# Designing a minibinder for a nucleic acid-binding protein

The target is a nucleic acid-binding protein: MSDLKVVSNAGPLISLSSINQLNLLKLLFGTVFIPQAVYREVVILGDNRPGQTEVLKADWIRQLNVGSTAMSRLMLDKLDEGESESIVLASDLNADYIILDEKLARRKAKRIGLSVVGTLGIFLMAKKADHIQDVASLLADLEKTPFRMDNRIRLKILEKAGE

The starting binder: MSRRDLFEAFREFLDPFSRALDAADDGEDIEAVFRSLDASTDFFDRLFRAYRRRRRRRDDDDDDDD

Here is the predicted structure of the unmutated complex.
């Protein structure tokens, strides 16, 4: 029996790190895989932005390389490298989830049959799994970052969290 | 029930939520998606709550997966 296979793009790592909640991914999934482009964006080119130190220190985040394939080249069309490599990696691993927040990336991942979760979905999963008590507090923290959410989505999340 | 089993069941909860995010981003009728989300998730939310209570009790027995 294999462990969960979860792949993350850079955005969710940065957002969770910005609010000191990157460890939720460890609690929910155990190990998270990232492609080389995501590691490069967050760690190598991080320039002391949120996520650089957190991902570098996280031994449960594992980098896997994505080869140059026809699928990789197709995915690069209209997506950035991190998004494209994340989708290709998740497909190659038959991942249980891919963590994506950007609209076009979410749509492309779903079209090829991947199960997508975003940062806001992570909060609901963590609440349901009893790893956090207060989703409202996390949403308030997230609102202080560049992360954007529709107010109707915010209210629905709180309703489903029982808050 | 394993962590995998829980998160496979959780997918049925998350897929309608992901569609709501897309509707909000596209400016579509988010209320129709919310009604579908509510209909599809109430049953599973009850099951998830019951599952978490039973797993906590069984984990105390150390009788899970070898």
């Amino acid at each position: 029996m294999s462990d969960l296979k979860v792949v993350s793009n850079a955005g969710p790592l940065i957002s969770l790190s910005s609010i000191n909640q990157l460890n939720l991914l460890k609690l929910l999934f155990g190990t998270v895989f990232i492609p080389q482009a995501v590691y490069r964006e967050v760690v190598i080119l991080g320039d002391n932005r949120p996520g650089q130190t957190e991902v570098l220190k996280a031994d449960w985040i594992r980098q896997l390389n994505v080869g140059s394939t026809a699928m990789s080249r197709l995915m690069l069309d209209k997506l950035d490298e991190g998004e494209s490599e994340s989708i290709v990696l998740a497909s190659d691993l038959n991942a249980d989830y891919i963590i994506l927040d950007e609209k076009l990336a979410r749509r492309k991942a779903k079209r090829i049959g991947l199960s997508v979760v975003g940062t806001l979905g992570i909060f609901l999963m963590a609440k349901k799994a009893d790893h956090i008590q207060d989703v409202a507090s996390l949403l308030a923290d997230l609102e202080k970052t560049p992360f954007r959410m529709d107010n109707r989505i915010r209210l629905k999340i709180l309703e489903k969290a029982g808050e | 029930m394993s962590r995998r089993d829980l998160f496979e069941a959780f997918r049925e909860f998350l897929d309608p939520f992901s569609r709501a995010l897309d509707a909000a981003d596209d400016g579509e009728d988010i209320e129709a998606v919310f009604r579908s989300l509510d209909a599809s998730t109430d049953f599973f939310d009850r099951l998830f709550r019951a599952y978490r209570r039973r797993r906590r009790r069984r984990d105390d027995d150390d009788d899970d997966d070898d």

All structures and outcomes here are computed predictions, which real binding may not follow.

## Phe17Leu/Ala24Val/Thr41Ser

The starting binder has no reliable placement on the target, so its contacts are unknown. What comes of changing Phe17 and Ala24 in its first helix and Thr41 in its second?

The mutant ranks better and becomes the baseline. Leu17 rests on target Ile157, Val24 lies against Asp150 and Ile153, and Ser41 hydrogen-bonds to Lys128 and touches Lys160. Medium-sized aliphatic side chains plausibly suit the two isoleucines, though no substitution can be credited alone.

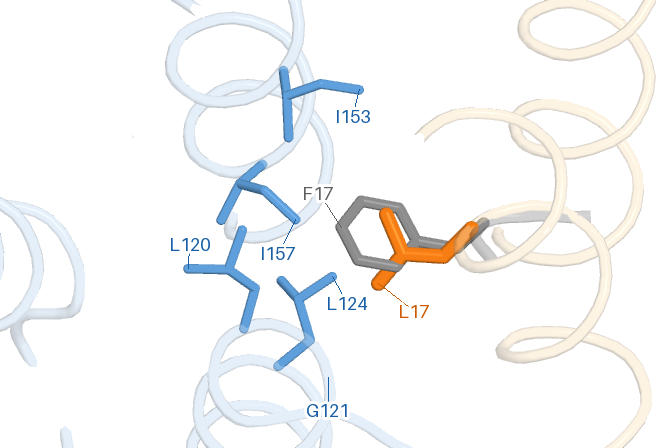
Phe17Leu, with the old side chain gray, the new one orange and target residues, including Leu124 and Ile157, blue. In every panel, a dashed line is a polar contact in that particular model; the text follows the consensus of the predictions, so the two can differ.

## Phe13Tyr/Ala20Lys

Binder Phe13 lies against target Leu124, Lys128 and Lys160, while Ala20 grazes Ile153. How do an added hydroxyl and a long, charged side chain fare?

They are predicted to diminish binding sharply, and the baseline stays. The model can no longer place the binder, perhaps because polar groups are costly to bury against leucine and isoleucine.

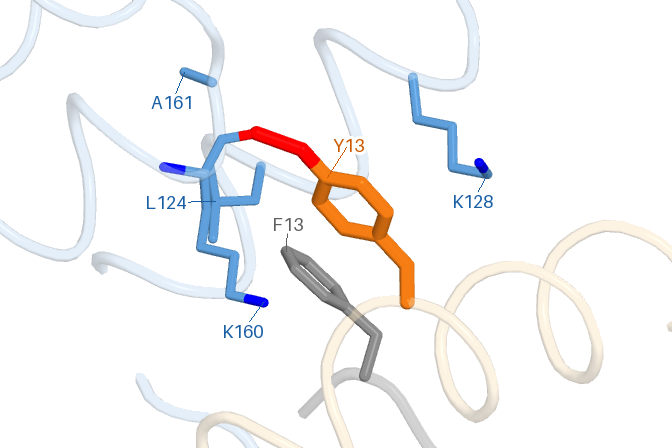
Phe13Tyr near target Leu124, Lys128 and Lys160.

## Leu21Tyr/Val24Trp/Phe48His

Binder Leu21 contacts target Arg106 and Ile153, Val24 meets Asp150 and Ile153, and Phe48 covers Lys128 and Ala129. What happens with polar aromatic rings at these sites?

The mutant comes out far behind in the prediction and is dropped. Its placement is uncertain, but two bulky rings may well crowd Ile153.

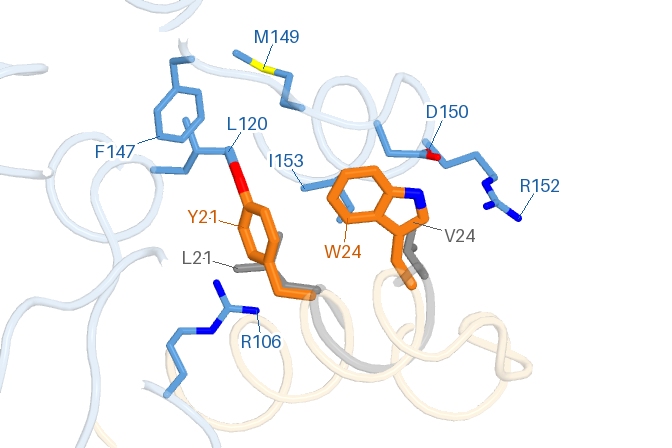
Val24Trp and Leu21Tyr near target Arg106, Asp150 and Ile153.

## Arg4Glu/Asp25Gly

Binder Arg4 forms a salt bridge with target Asp96 and hydrogen-bonds to the Asp3 backbone. Asp25 touches Lys103 and pairs with Arg106. How does the binder respond to reversing one charge and removing the other?

It ranks worse, so neither substitution is kept. No dependable complex emerges. Glutamate would likely repel Asp96, while glycine forfeits a salt bridge and tends to loosen helices.

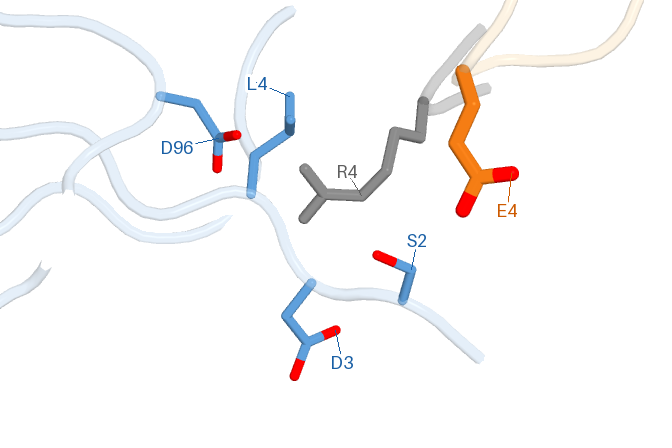
Arg4Glu near target Asp3 and Asp96.

## Arg4Thr/Leu17Ile/Phe44Asp

Besides Arg4's link to target Asp96, this mutant alters Leu17, on target Ile157, and Phe44, on target Lys128. How do threonine, isoleucine and aspartate compare?

The mutant underperforms in silico, lacks a settled position and is discarded. Aspartate could pair with lysine, but may not replace a ring lying along its hydrocarbon stem. The lost arginine or isoleucine's different branching could equally be responsible.

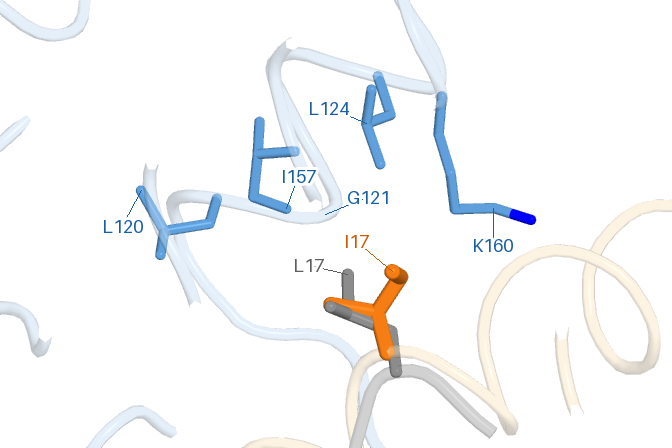
Leu17Ile near target Leu124 and Ile157.

## Leu6Phe/Leu21Ile/Ile30Val

Binder Leu6 has no lasting target contact, Leu21 touches target Arg106 and Ile153, and Ile30 meets Arg152. What does reshaping these hydrophobic side chains do?

It is predicted to boost binding, giving a new baseline. Phe6 reaches target Lys128 and Ala129, Ile21 keeps only Ile153, and Val30 just brushes Arg152. Binder Phe10 gains target Leu124, while Phe48 loses Ala129. The added aromatic coverage may outweigh the losses.

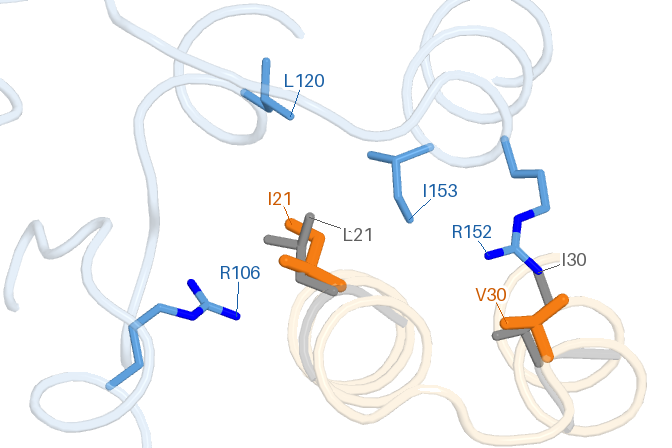
Leu21Ile and Ile30Val near target Arg106, Arg152 and Ile153.

## Phe13Met/Leu17Asp/Ala20Met/Asp22Asn

Binder Phe13 contacts target Leu124 and Lys160, Leu17 sits on Ile157, Ala20 skims Ile153, and Asp22 pairs with Arg106 and Lys110. What follows from two methionines and a relocated negative charge?

The mutant ranks far worse and is set aside. The model finds no convincing arrangement, possibly because a charge now faces hydrophobic Ile157 while neutral Asn22 cannot form salt bridges.

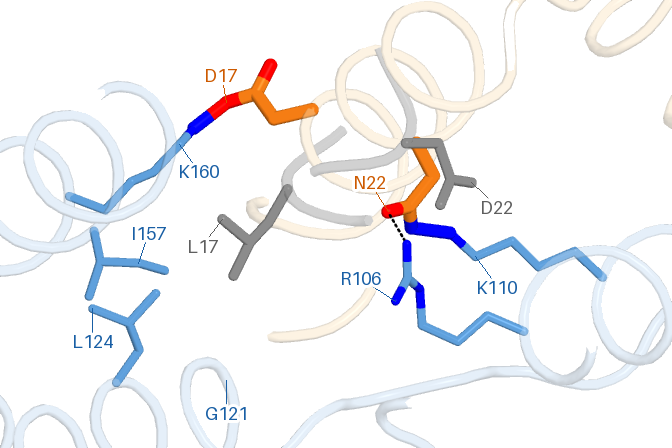
Asp22Asn and Leu17Asp near target Arg106, Lys110 and Ile157.

## Arg3Ile/Ser40Thr

Binder Arg3 lightly touches target Leu28, Phe29 and Gly30, and Ser40 makes no consistent contact. What effect do branched side chains have here?

The mutant comes out behind in the prediction, leaving the baseline unchanged. Neither new residue engages the target steadily, although binder Ser41 gains a hydrogen bond to target Lys160, and binder Arg52 and Arg56 reach target Asp130. The contacts do not explain the decline.

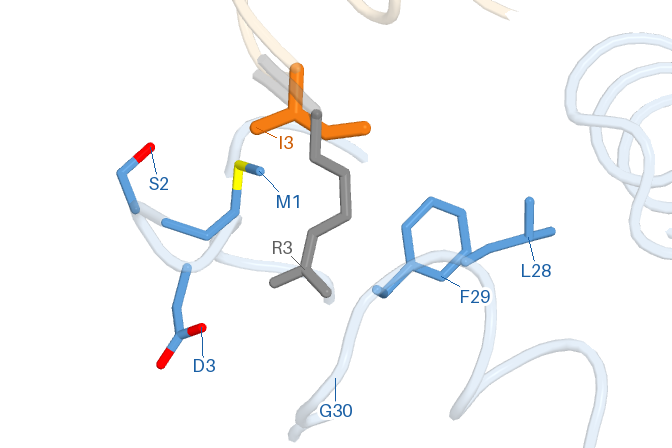
Arg3Ile near target Leu28, Phe29 and Gly30.

## Phe7Met/Asp22Glu/Asp26Leu

Binder Phe7 nestles among target Leu4, Leu28, Phe29, Tyr97 and Met125. Asp22 pairs with target Arg106 and Lys110, and Asp26 with Lys103 and Arg107. How do methionine, a longer acid and leucine serve instead?

They underperform badly in silico and are not retained. With no trustworthy placement, one can only infer that methionine fills the pocket less well, or that the basic patch misses Asp26.

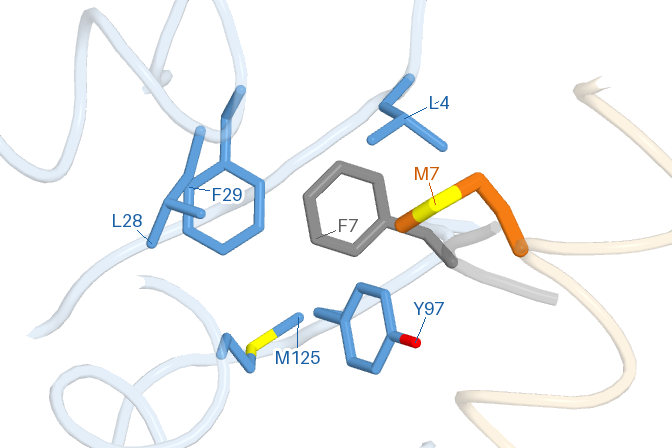
Phe7Met, overlaid on the baseline's pose, among target Leu4, Leu28, Phe29, Tyr97 and Met125.

## Glu8Phe/Leu17Phe/Val24Phe

Binder Glu8 grazes target Tyr97, Leu17 contacts Ile157, and Val24 meets Asp150, Arg152 and Ile153. What if all three become phenylalanine?

Predicted binding diminishes greatly, so the baseline holds. The binder's position becomes unclear, as it was in the starting design, which also had Phe17. Rings may be too large at 17 and 24.

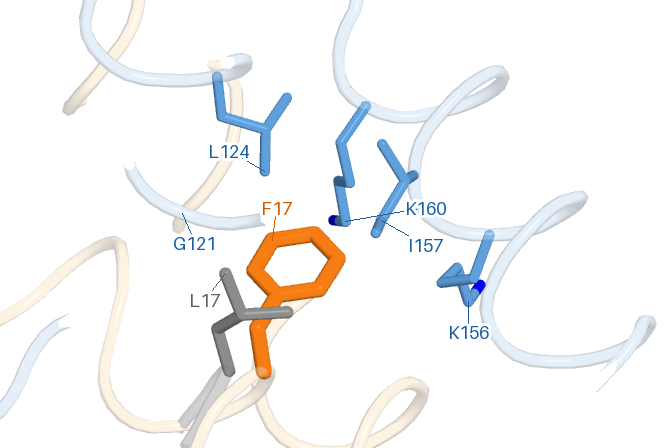
Leu17Phe near target Leu124 and Ile157.

## Ser18Asn/Asp25Glu

Binder Ser18 hydrogen-bonds to target Lys110, and Asp25 now only touches Lys103. What does lengthening both polar side chains bring?

This mutant outperforms the baseline in silico and replaces it. Asn18 hydrogen-bonds to the target's Val116 backbone, and Glu25 adds a salt bridge to Arg106, so extra reach probably helps. Other contacts shift: binder Phe6 gains target Met125, for example, while Phe13, Leu14 and Phe44 lose target Leu124, Tyr97 and Lys128, respectively.

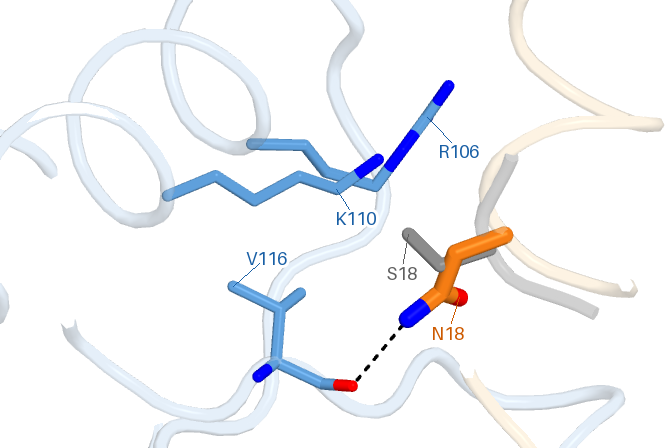
Ser18Asn near target Lys110 and Val116.

## Phe7Ala/Ala9Gly/Arg19Asp

Binder Phe7 occupies the pocket beside target Tyr97, whereas Ala9 and Arg19 have no persistent partners. Where do two truncations and a charge reversal lead?

The mutant ranks much worse and is abandoned. No reliable complex forms in the model. Alanine would leave the pocket largely empty, and glycine may weaken the helix.

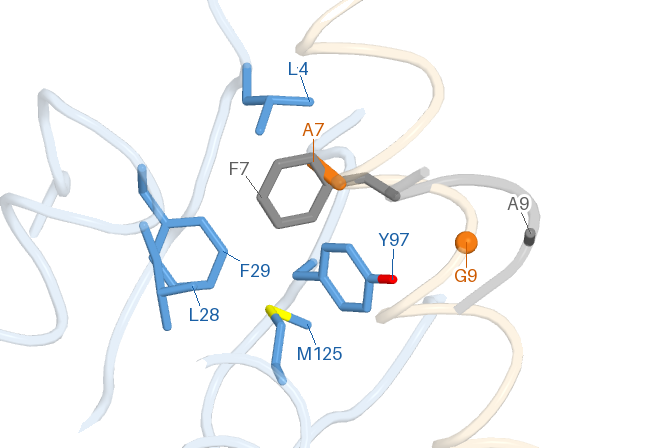
Phe7Ala and Ala9Gly, overlaid on the baseline's pose, with target Leu28, Phe29, Tyr97 and Met125.

## Arg11Lys/Phe48Leu/Ala50Arg/Asp60Glu

Binder Arg11 hydrogen-bonds with target Asp96, Tyr97 and Ser115, and Phe48 leans on Lys128. Ala50 and Asp60 make no steady contact. How does this combination compare?

It comes out ahead in the prediction and is carried forward. Lys11 lies against target Tyr97 and Ser115 without those hydrogen bonds, Leu48 keeps Lys128, and Arg50 and Glu60 remain unengaged. Binder Phe13 and Leu14 regain target Leu124 and Tyr97, which may offset Asp22 losing target Lys110 and Glu8 nearing the like-charged target Asp96. The cause remains uncertain.

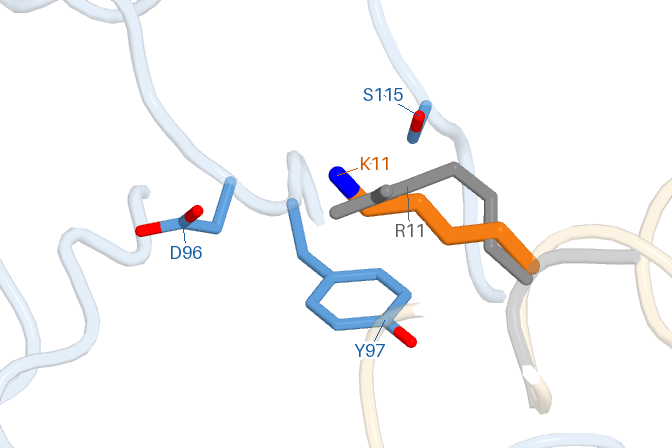
Arg11Lys near target Asp96, Tyr97 and Ser115.

## Phe10Ile/Lys11Arg/Ala20Pro

Binder Phe10 covers target Leu124 and Met125, Lys11 rests on Tyr97 and Ser115, and Ala20 brushes Ile153. What results from isoleucine, a restored arginine and proline?

A steep fall in predicted binding rules the mutant out, and its placement is unresolved. Earlier baselines tolerated Arg11, so a helix kinked by proline or the missing ring is the likelier cause.

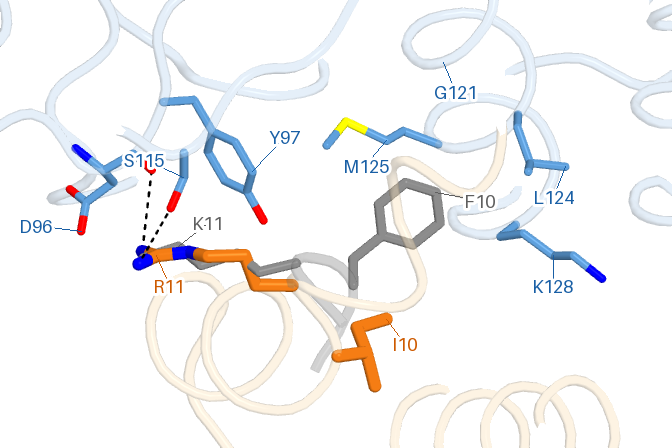
Lys11Arg and Phe10Ile near target Tyr97, Ser115, Leu124 and Met125.

## Phe6Glu/Phe13Trp/Asp26Tyr/Phe44Arg

Binder Phe6, Phe13 and Phe44 surround target Lys128, with Phe6 also on Met125 and Phe13 on Leu124. Asp26 pairs with target Lys103. How does redistributing rings and charges play out?

The mutant falls far behind in silico, so the baseline remains. The model cannot settle on a complex. Plausibly, the hydrophobic cover around Lys128 is disrupted and Arg44 repels that lysine.

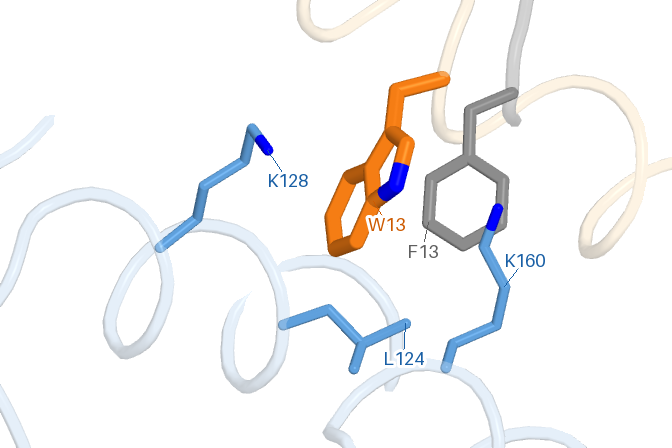
Phe13Trp near target Leu124, Lys128 and Lys160.

## Phe10Met/Lys11Arg

Binder Phe10 sits on target Leu124 and Met125, and Lys11 on Tyr97 and Ser115. What do methionine and arginine offer together?

They rank worse and are not adopted. Met10 keeps the same partners, and Arg11 recovers its hydrogen bonds and forms a salt bridge with target Asp96, but binder Phe6 loses target Met125. Snug aromatic packing may matter more than added polar contacts, though neither substitution is tested alone.

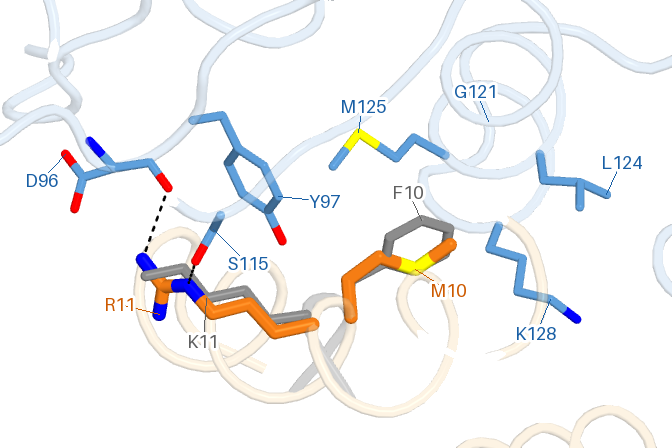
Lys11Arg and Phe10Met near target Asp96, Tyr97, Leu124 and Met125.

## What this target wants

The best design is the Arg11Lys/Phe48Leu/Ala50Arg/Asp60Glu mutant, which retains the three earlier sets of accepted substitutions. It ranks far better than the start and has a confidently predicted interface: MSRRDFFEAFKEFLDPLNRAIDAVEDGEDVEAVFRSLDASSDFFDRLLRRYRRRRRRRDEDDDDDD

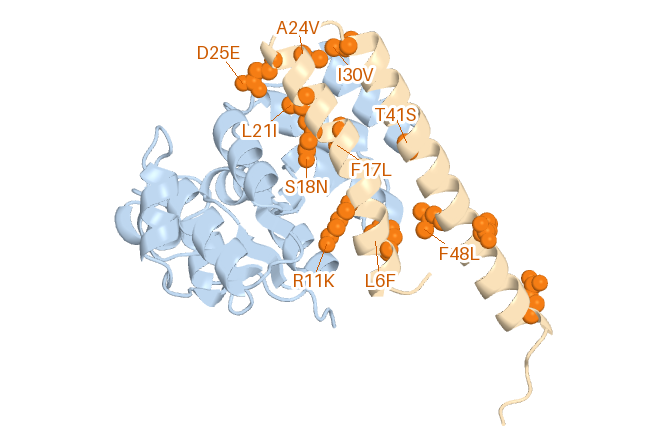
The final complex, with the target pale blue, the binder pale orange and side chains that differ from the start as orange spheres.

The predictions favor a hydrophobic stripe along the binder's first helix. Phe7 fills the pocket beside target Tyr97, while Phe6, Phe10 and Phe13 cover the region of target Leu124, Met125 and Lys128. Farther along, the smaller Leu17, Ile21 and Val24 suit target Ile157 and Ile153.

Around this stripe, the predictions favor complementary polar groups: acids at binder positions 22, 25 and 26 for target Lys103 and Arg106, Arg4 for target Asp96, and Asn18 for the target's Val116 backbone. The second helix lays Phe44 and Leu48 along target Lys128, with Asp38 and Asp45 pairing with target lysines.

Because substitutions always came in groups, the warnings are tentative. The predictions disfavor replacing the first helix's phenylalanines or Phe44, putting rings at 17, 21 or 24, placing charges in the stripe, replacing Ala20, removing the flanking salt bridges, and introducing glycine or proline into the first helix.